The target was a predicted lipoprotein of the COG4315 family from Actinopolymorpha cephalotaxi: MVRTVEIKGHSRFLADYRGATLYTSTGPVNAKGPLCTGSCTSVWHPVLVHSAGLRDPGGLGVRIGTLDRPGGLHQLAVNGHRAYTFVDDTKPGQLTGDGFITGGLSGQTHTWRAVRVSPRAPARVVFTPK

The starting binder was a nanobody, numbered here sequentially along its chain: QVQLVESGGGLVQAGGSLRLSCVVSGSVSIPLGYGWYRQAPGKQRELVAAIYLGDWTEYVDSVKGRFTISKDNAKKTVYLQMNSLKPEDTADYFCNLRYRDGGVREVWGQGTQVTVSS

The two are predicted to dock like this:
Amino acid sequence: MVRTVEIKGHSRFLADYRGATLYTSTGPVNAKGPLCTGSCTSVWHPVLVHSAGLRDPGGLGVRIGTLDRPGGLHQLAVNGHRAYTFVDDTKPGQLTGDGFITGGLSGQTHTWRAVRVSPRAPARVVFTPK
Amino acid sequence: QVQLVESGGGLVQAGGSLRLSCVVSGSVSIPLGYGWYRQAPGKQRELVAAIYLGDWTEYVDSVKGRFTISKDNAKKTVYLQMNSLKPEDTADYFCNLRYRDGGVREVWGQGTQVTVSS
């Protein structure tokens, strides 16, 4: 289950069940986005789900899916990119990970962005297993 | 207002070591990450190593096990320890800082040359 949170008036963002903002990479590498492992996960916490497939009831304005992680785990994906929460977002609705840049300049950079959703998205969305 | 000054470059024989330093001056609100990049003649600038929040570090494959990035917050200094140097490591090395001050800002140093002779 995820939430949508209105921040700064009319902008709505995707969040986990606690209200922690979800982020994806917008970099040009493959459609999967960066796979954060090891020490990276102390900063970017993967959003895990119980099923490899999810039914999206719609209304968010973004495409919901899953991507596999090592160890048989399943990670929420938004528009084909892995979803994470950010360690320094200590209160619901914070966006402190937005604009974080990792990697090099030669086409390998990844820009981390809070996931914007439809301004008309429902406040709570439940994804069911296929 | 924020400036980065690199030092520690020079000429060294293959197999040798160098330690690069990057001193940060000015007021940095919320540092997001420091990086060392390099650019060899005729090549694009590439990330060598980065250190982010916490203990999260990142290295290009060609330097893993040989180079170590670290920081000393009290001295406002970021280091690149370069061991087992190869002629292929010859390049200008640049320090980079990304930080939050309203939006995300980026600052580059002027660079320090590393030349590794065979």

The site comprised a helical stretch around target V43, strand residues W44, F86 and G99 to T102, and neighboring loops, including a glycine-rich one beginning at G103. All structures and binding changes described here were computed, and none was observed experimentally. Each candidate was built on the best design so far, the reference, and compared with it.

We begin with L53V, in CDR2, where the leucine lay against target V43, F86 and F100. Following this substitution, the complex was predicted to be far less stable. No reliable pose emerged. Valine is also hydrophobic, but was probably too short to span that patch.

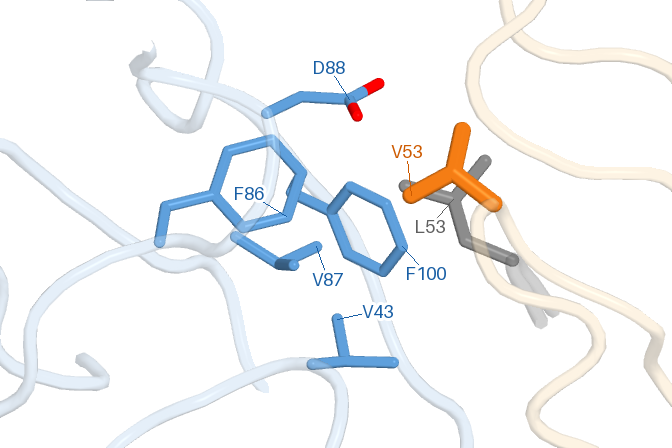
L53V near target V43, F86 and F100, with the old side chain gray, the new one orange and target residues blue. Throughout, dashed lines are the polar contacts of just the one model drawn; the discussion ignores those that don't recur across predictions.

Next door, Y52H replaced a tyrosine that rested on target F100 and T102 and hydrogen-bonded to the G103 backbone. It was predicted to make the nanobody a much poorer binder. The variant could not be placed with confidence; the smaller ring likely could not supply both the packing and the hydrogen bond.

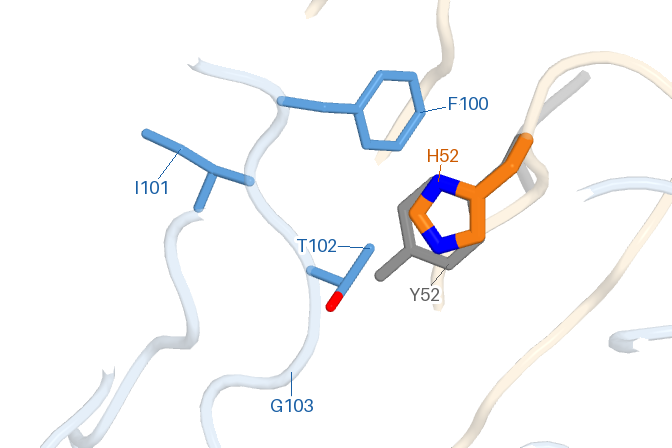
Y52H beside target F100, T102 and G103.

W56Y changed a CDR2 tryptophan that touched target S39, C40, V43, W44, F100 and T102. The variant lost heavily on predicted affinity. Its pose was uncertain, but a single ring presumably covered too little of the surface between helix and strand.

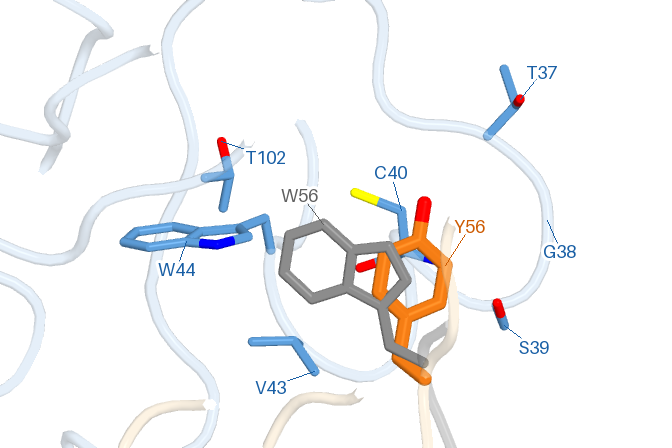
W56Y, laid onto the reference pose, with target S39, C40, V43, W44 and T102.

In CDR3, R100L removed an arginine that hydrogen-bonded to the backbone of target T96 and D98. The substitution greatly loosened modelled binding and left no dependable pose. Leucine's side chain cannot donate hydrogen bonds, which may explain the loss.

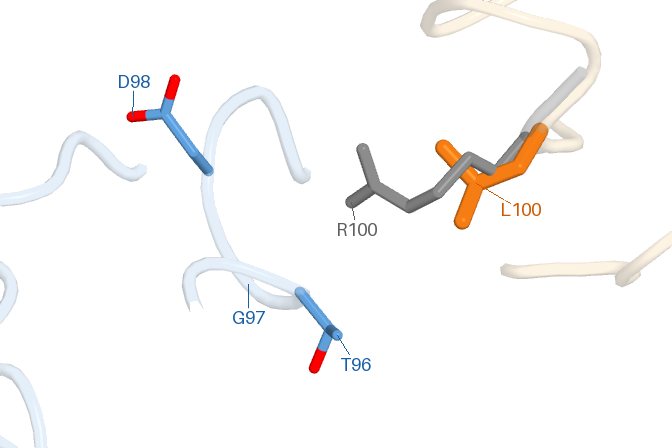
R100L, laid onto the reference pose, beside target T96 to D98.

T57E altered a CDR2 threonine that only grazed target S39. This interface was predicted to bind far worse. No convincing pose was found, and so faint an original contact does not explain the result.

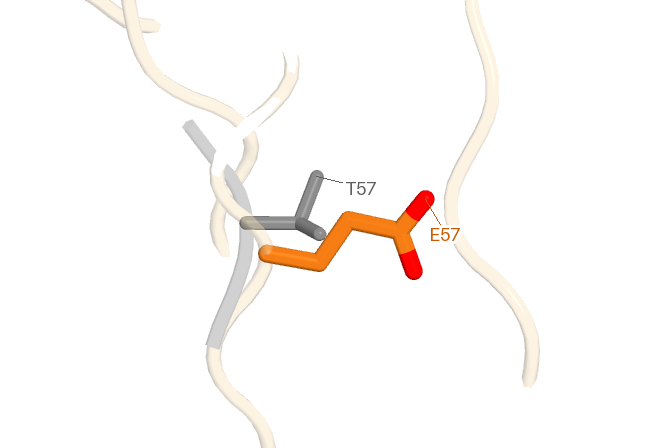
T57E, with no target residue close enough to be drawn.

G54R put a long side chain on a CDR2 glycine that had no consistent contact with the target. The computed complex became far more stable. The arginine lay along target V43 and V87 and formed a salt bridge with D88. It probably suited the spot twice over, its hydrocarbon stem covering the valines while its charged tip met the carboxylate. This candidate became the reference.

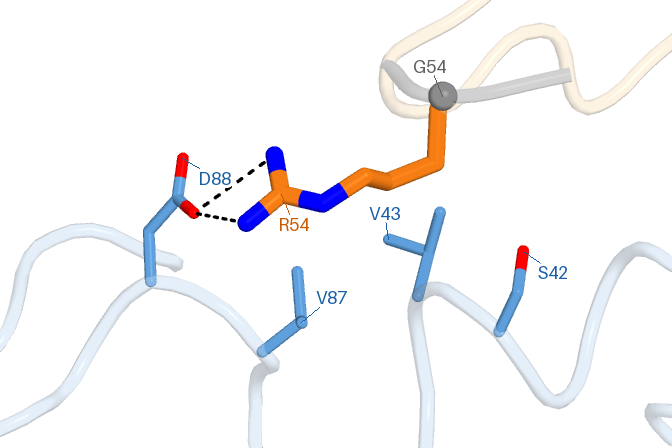
G54R with target S42, V43, V87 and D88.

The next candidate paired R98Q and V104I in CDR3, where the arginine had leaned on target I101 and the valine on target G99. Together they were predicted to make a much better binder. Binder Q98 touched target F100 as well as I101 and hydrogen-bonded to the I101 backbone, while binder I104 reached both G99 and F100. Farther off, binder Y37 met target T109, binder E46 met G107, and binder L47 made a backbone-to-backbone hydrogen bond with G107. Binder L47 lost target G103, and binder R100 lost its bond to D98. A closer fit along the strand may have driven the gain, though neither substitution can be credited alone. Both joined G54R in the new reference.

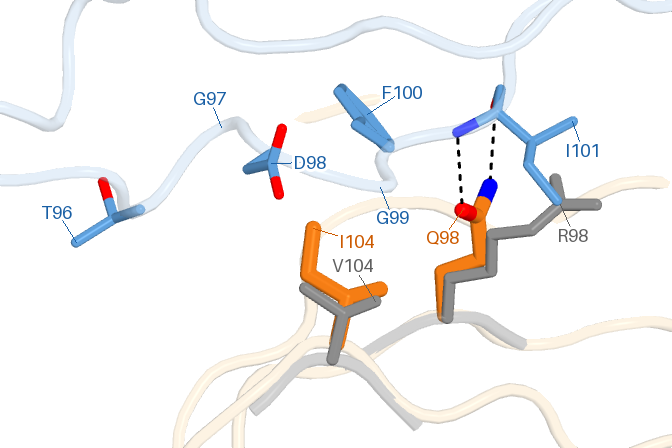
R98Q and V104I, with the old binder laid onto the new pose, along target G99, F100 and I101.

E106P replaced a CDR3 glutamate that just brushed target I101. The variant roughly tied on predicted affinity. The proline made no lasting contact; binder L47 regained target G103, and binder I104 lost G99. The glutamate had apparently contributed little, and the reference stayed.

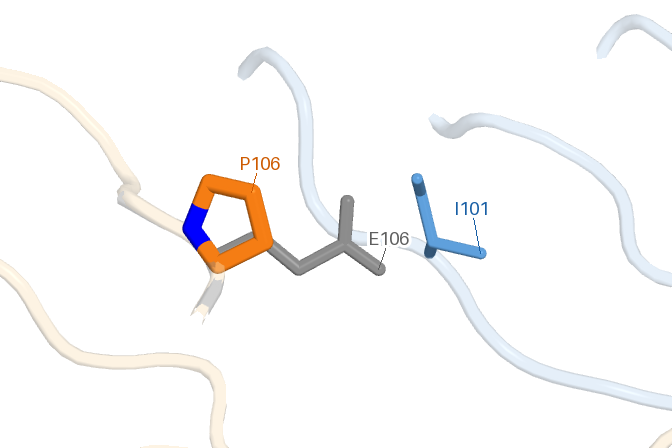
E106P near target I101.

R54I and T57N came together. In the reference, the arginine touched target S42, V43 and V87 and paired with D88, while the threonine skimmed S39. The substitutions sharply weakened predicted binding, and no trustworthy pose remained. Losing the salt bridge was a plausible cause, but position 57 had already proved sensitive, so the blame could not be assigned.

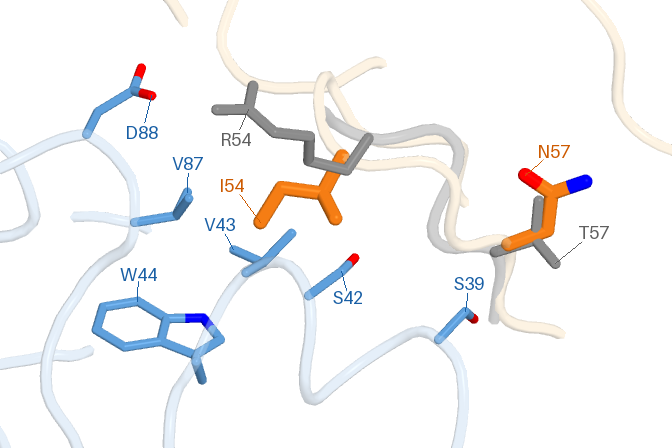
R54I and T57N, laid onto the reference pose, near target S39, V43, V87 and D88.

Y52Q returned to the tyrosine that contacted target F100, T102 and the G103 backbone. The modelled interface bound far worse. Glutamine made only glancing contact with target F100, I101 and T102, and the hydrogen bond was gone, although binder L47 picked up G103. A polar tip without a broad ring seemed insufficient.

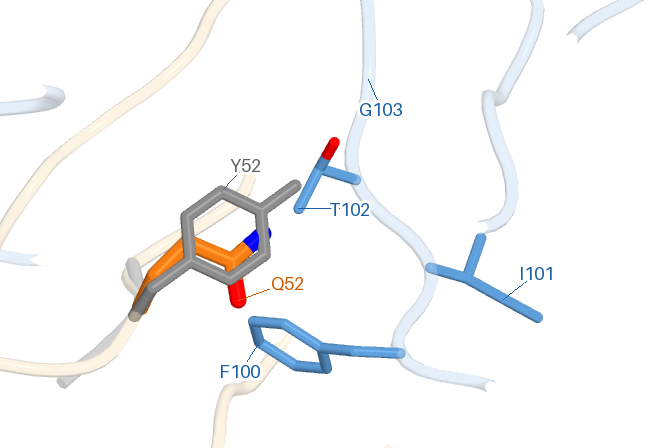
Y52Q alongside target F100 to G103.

Another candidate combined L53I with I104P. The leucine had touched target V43, F86 and F100, and the isoleucine G99 and F100. The complex was predicted to be about equally stable. Both new residues lost target F100 but kept their other partners, and binder R100 traded a salt bridge it had acquired with target D88 for a hydrogen bond to the D98 backbone. Isoleucine, unlike valine, preserves leucine's volume, which may be why it was tolerated in this pairing. Neither substitution was kept.

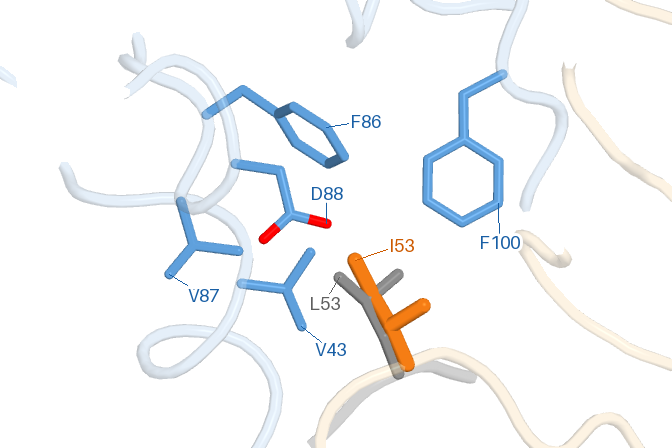
L53I among target V43, F86 and F100.

Y59S trimmed a CDR2 tyrosine that lay at the fringe of target G104 and L105. It was expected to leave the binder essentially unchanged in strength. Serine was just as peripheral, while binder L47 gained packing with target G103 and G107, and binder V60 with L105. The ring was probably doing little for the interface, and the reference stood.

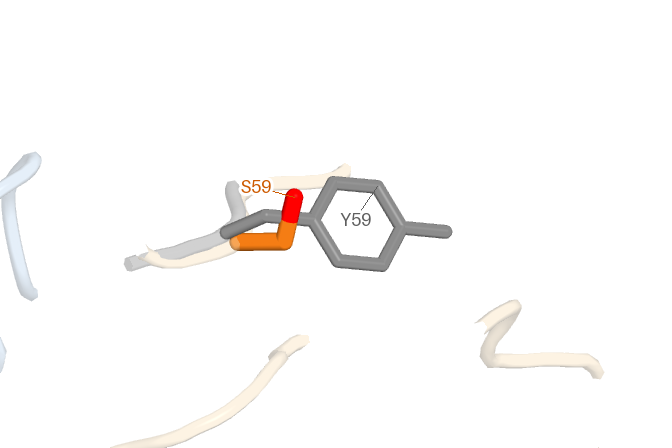
Y59S, with no target residue within drawing range.

In CDR1, L32F enlarged a leucine that rested on target F100. The variant lost on predicted affinity. Phenylalanine reached target F86 as well as F100, but the pose shifted. Binder L47 gained target L105 and binder R100 bonded to the D98 backbone, while the framework contacts with G107 and the one between binder Y37 and target T109 disappeared. The added bulk seemed to buy a local contact at the expense of the wider fit.

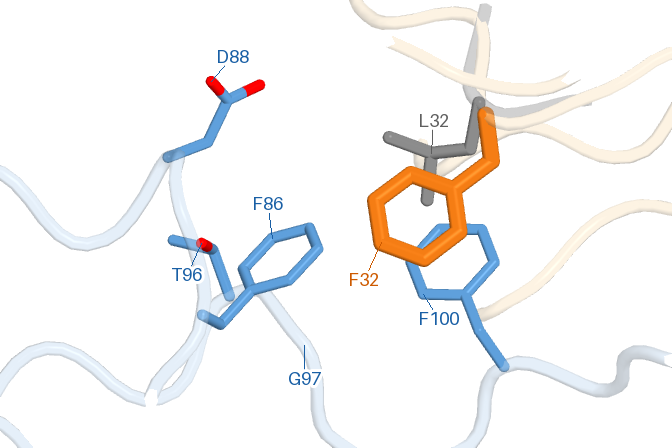
L32F near target F86 and F100.

E58L and Q98F were introduced together. The glutamate had touched target G103 and hydrogen-bonded to its backbone; the glutamine had touched F100 and I101 and bonded to the I101 backbone. The pair loosened computed binding severely, with no credible pose. Each exchanged a hydrogen-bonding side chain for a hydrophobic one, so either or both could have been responsible.

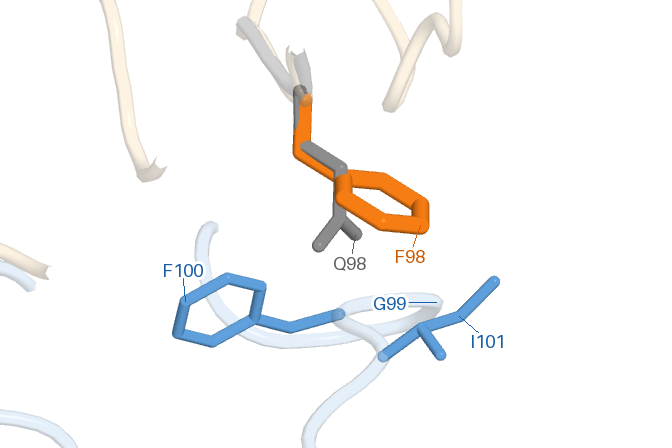
Q98F, laid onto the reference pose, beside target G99, F100 and I101.

L32A with Y52V shrank two residues that sat on target F100, the tyrosine also engaging T102 and G103. This interface was predicted to bind much worse. The binder had no well-defined placement, perhaps because too much packing around target F100 was removed at once.

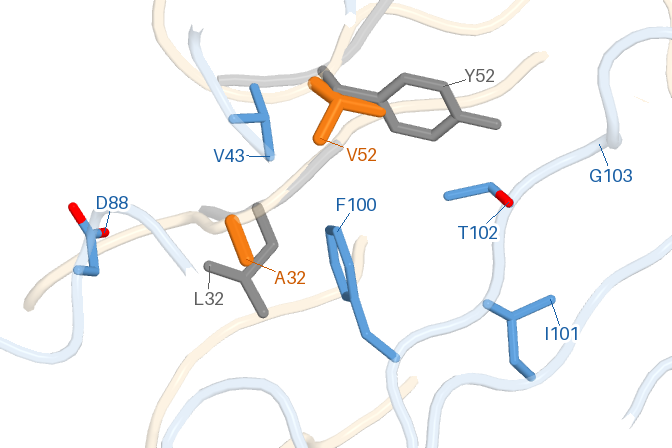
L32A and Y52V around target F100, T102 and G103.

L53I then reappeared with R54D, changing the leucine on target V43, F86 and F100 and the arginine that touched S42, V43 and V87 and paired with D88. The modelled complex was far less stable and had no reliable pose. Since L53I had been tolerated in another pairing, suspicion fell on the aspartate, which would set a negative charge near target D88, though it was not tested alone.

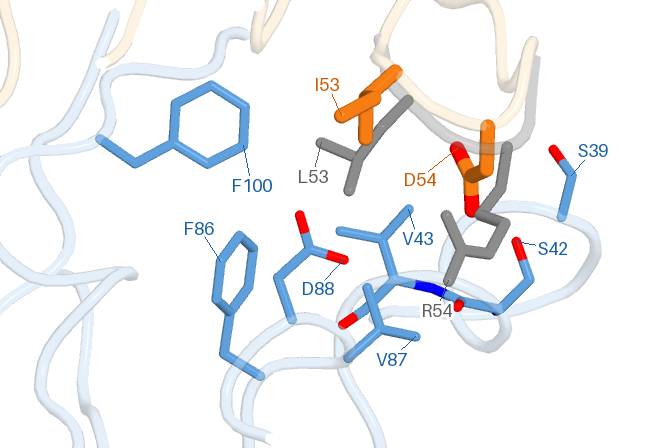
L53I and R54D, laid onto the reference pose, with target V43, F86, V87 and D88.

Y52V was also tried by itself, again removing the ring that met target F100, T102 and G103. It was predicted to give a far poorer binder. Valine touched target V43 and F100 but lost T102 and the backbone hydrogen bond. Binder D55 gained a hydrogen bond to target S42 and binder L47 touched G103, but the framework's G107 contacts went, as did the packing of binder Y37 on target T109. Alongside histidine and glutamine, this suggested that the position needed tyrosine's combination of ring, reach and hydroxyl.

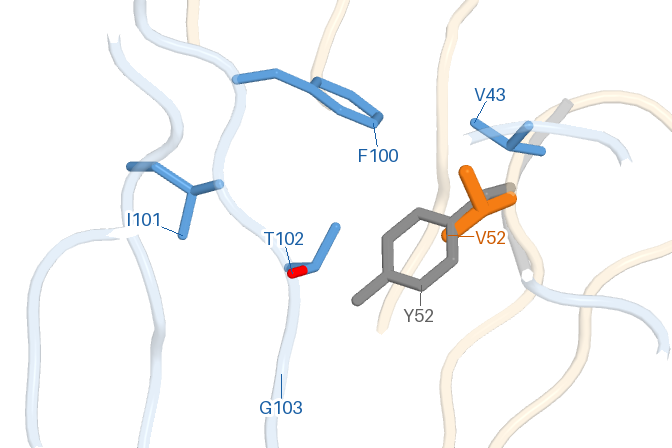
Y52V with target V43, F100, T102 and G103.

L53W placed a large aromatic where leucine met target V43, F86 and F100. The variant lost by a wide margin on predicted affinity. Tryptophan left that patch and lay against target D88, and binder R100 lost its salt bridge to that residue. The ring system was likely too big for the space leucine had filled.

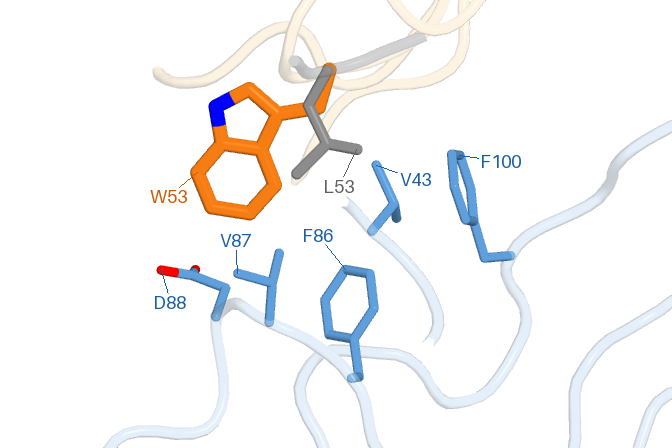
L53W near target V43, F86, D88 and F100.

The best design overall carried G54R, R98Q and V104I, with a confidently modelled interface and far better predicted binding than the start: QVQLVESGGGLVQAGGSLRLSCVVSGSVSIPLGYGWYRQAPGKQRELVAAIYLRDWTEYVDSVKGRFTISKDNAKKTVYLQMNSLKPEDTADYFCNLQYRDGGIREVWGQGTQVTVSS

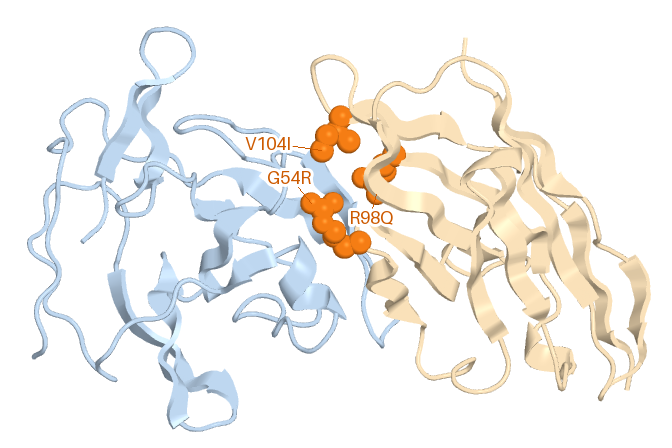
The final complex, target pale blue and binder pale orange, with side chains that differ from the start as orange spheres.

So what did this target want? The predictions favored a closely fitted hydrophobic center around target V43, F86 and F100, supplied by tyrosine at binder position 52, a leucine-sized aliphatic at 53, tryptophan at 56 and leucine at 32. Around that center, they favored arginines at binder 54 and 100, both paired with target D88 in the final model. Glutamine at binder 98 and isoleucine at 104 were favored as a pair along the target strand, and the best design kept binder E58 bonded to the target G103 backbone and the framework against the loop around G107. Binder positions 59 and 106 tolerated the changes tried.

The predictions argued against smaller residues at binder 52 or 56, a much smaller or larger one at 53, phenylalanine at 32, leucine at 100 and glutamate at 57. With less certainty, because these changes came in pairs, they also discouraged giving up the positive charge at binder 54 or making 58 and 98 hydrophobic.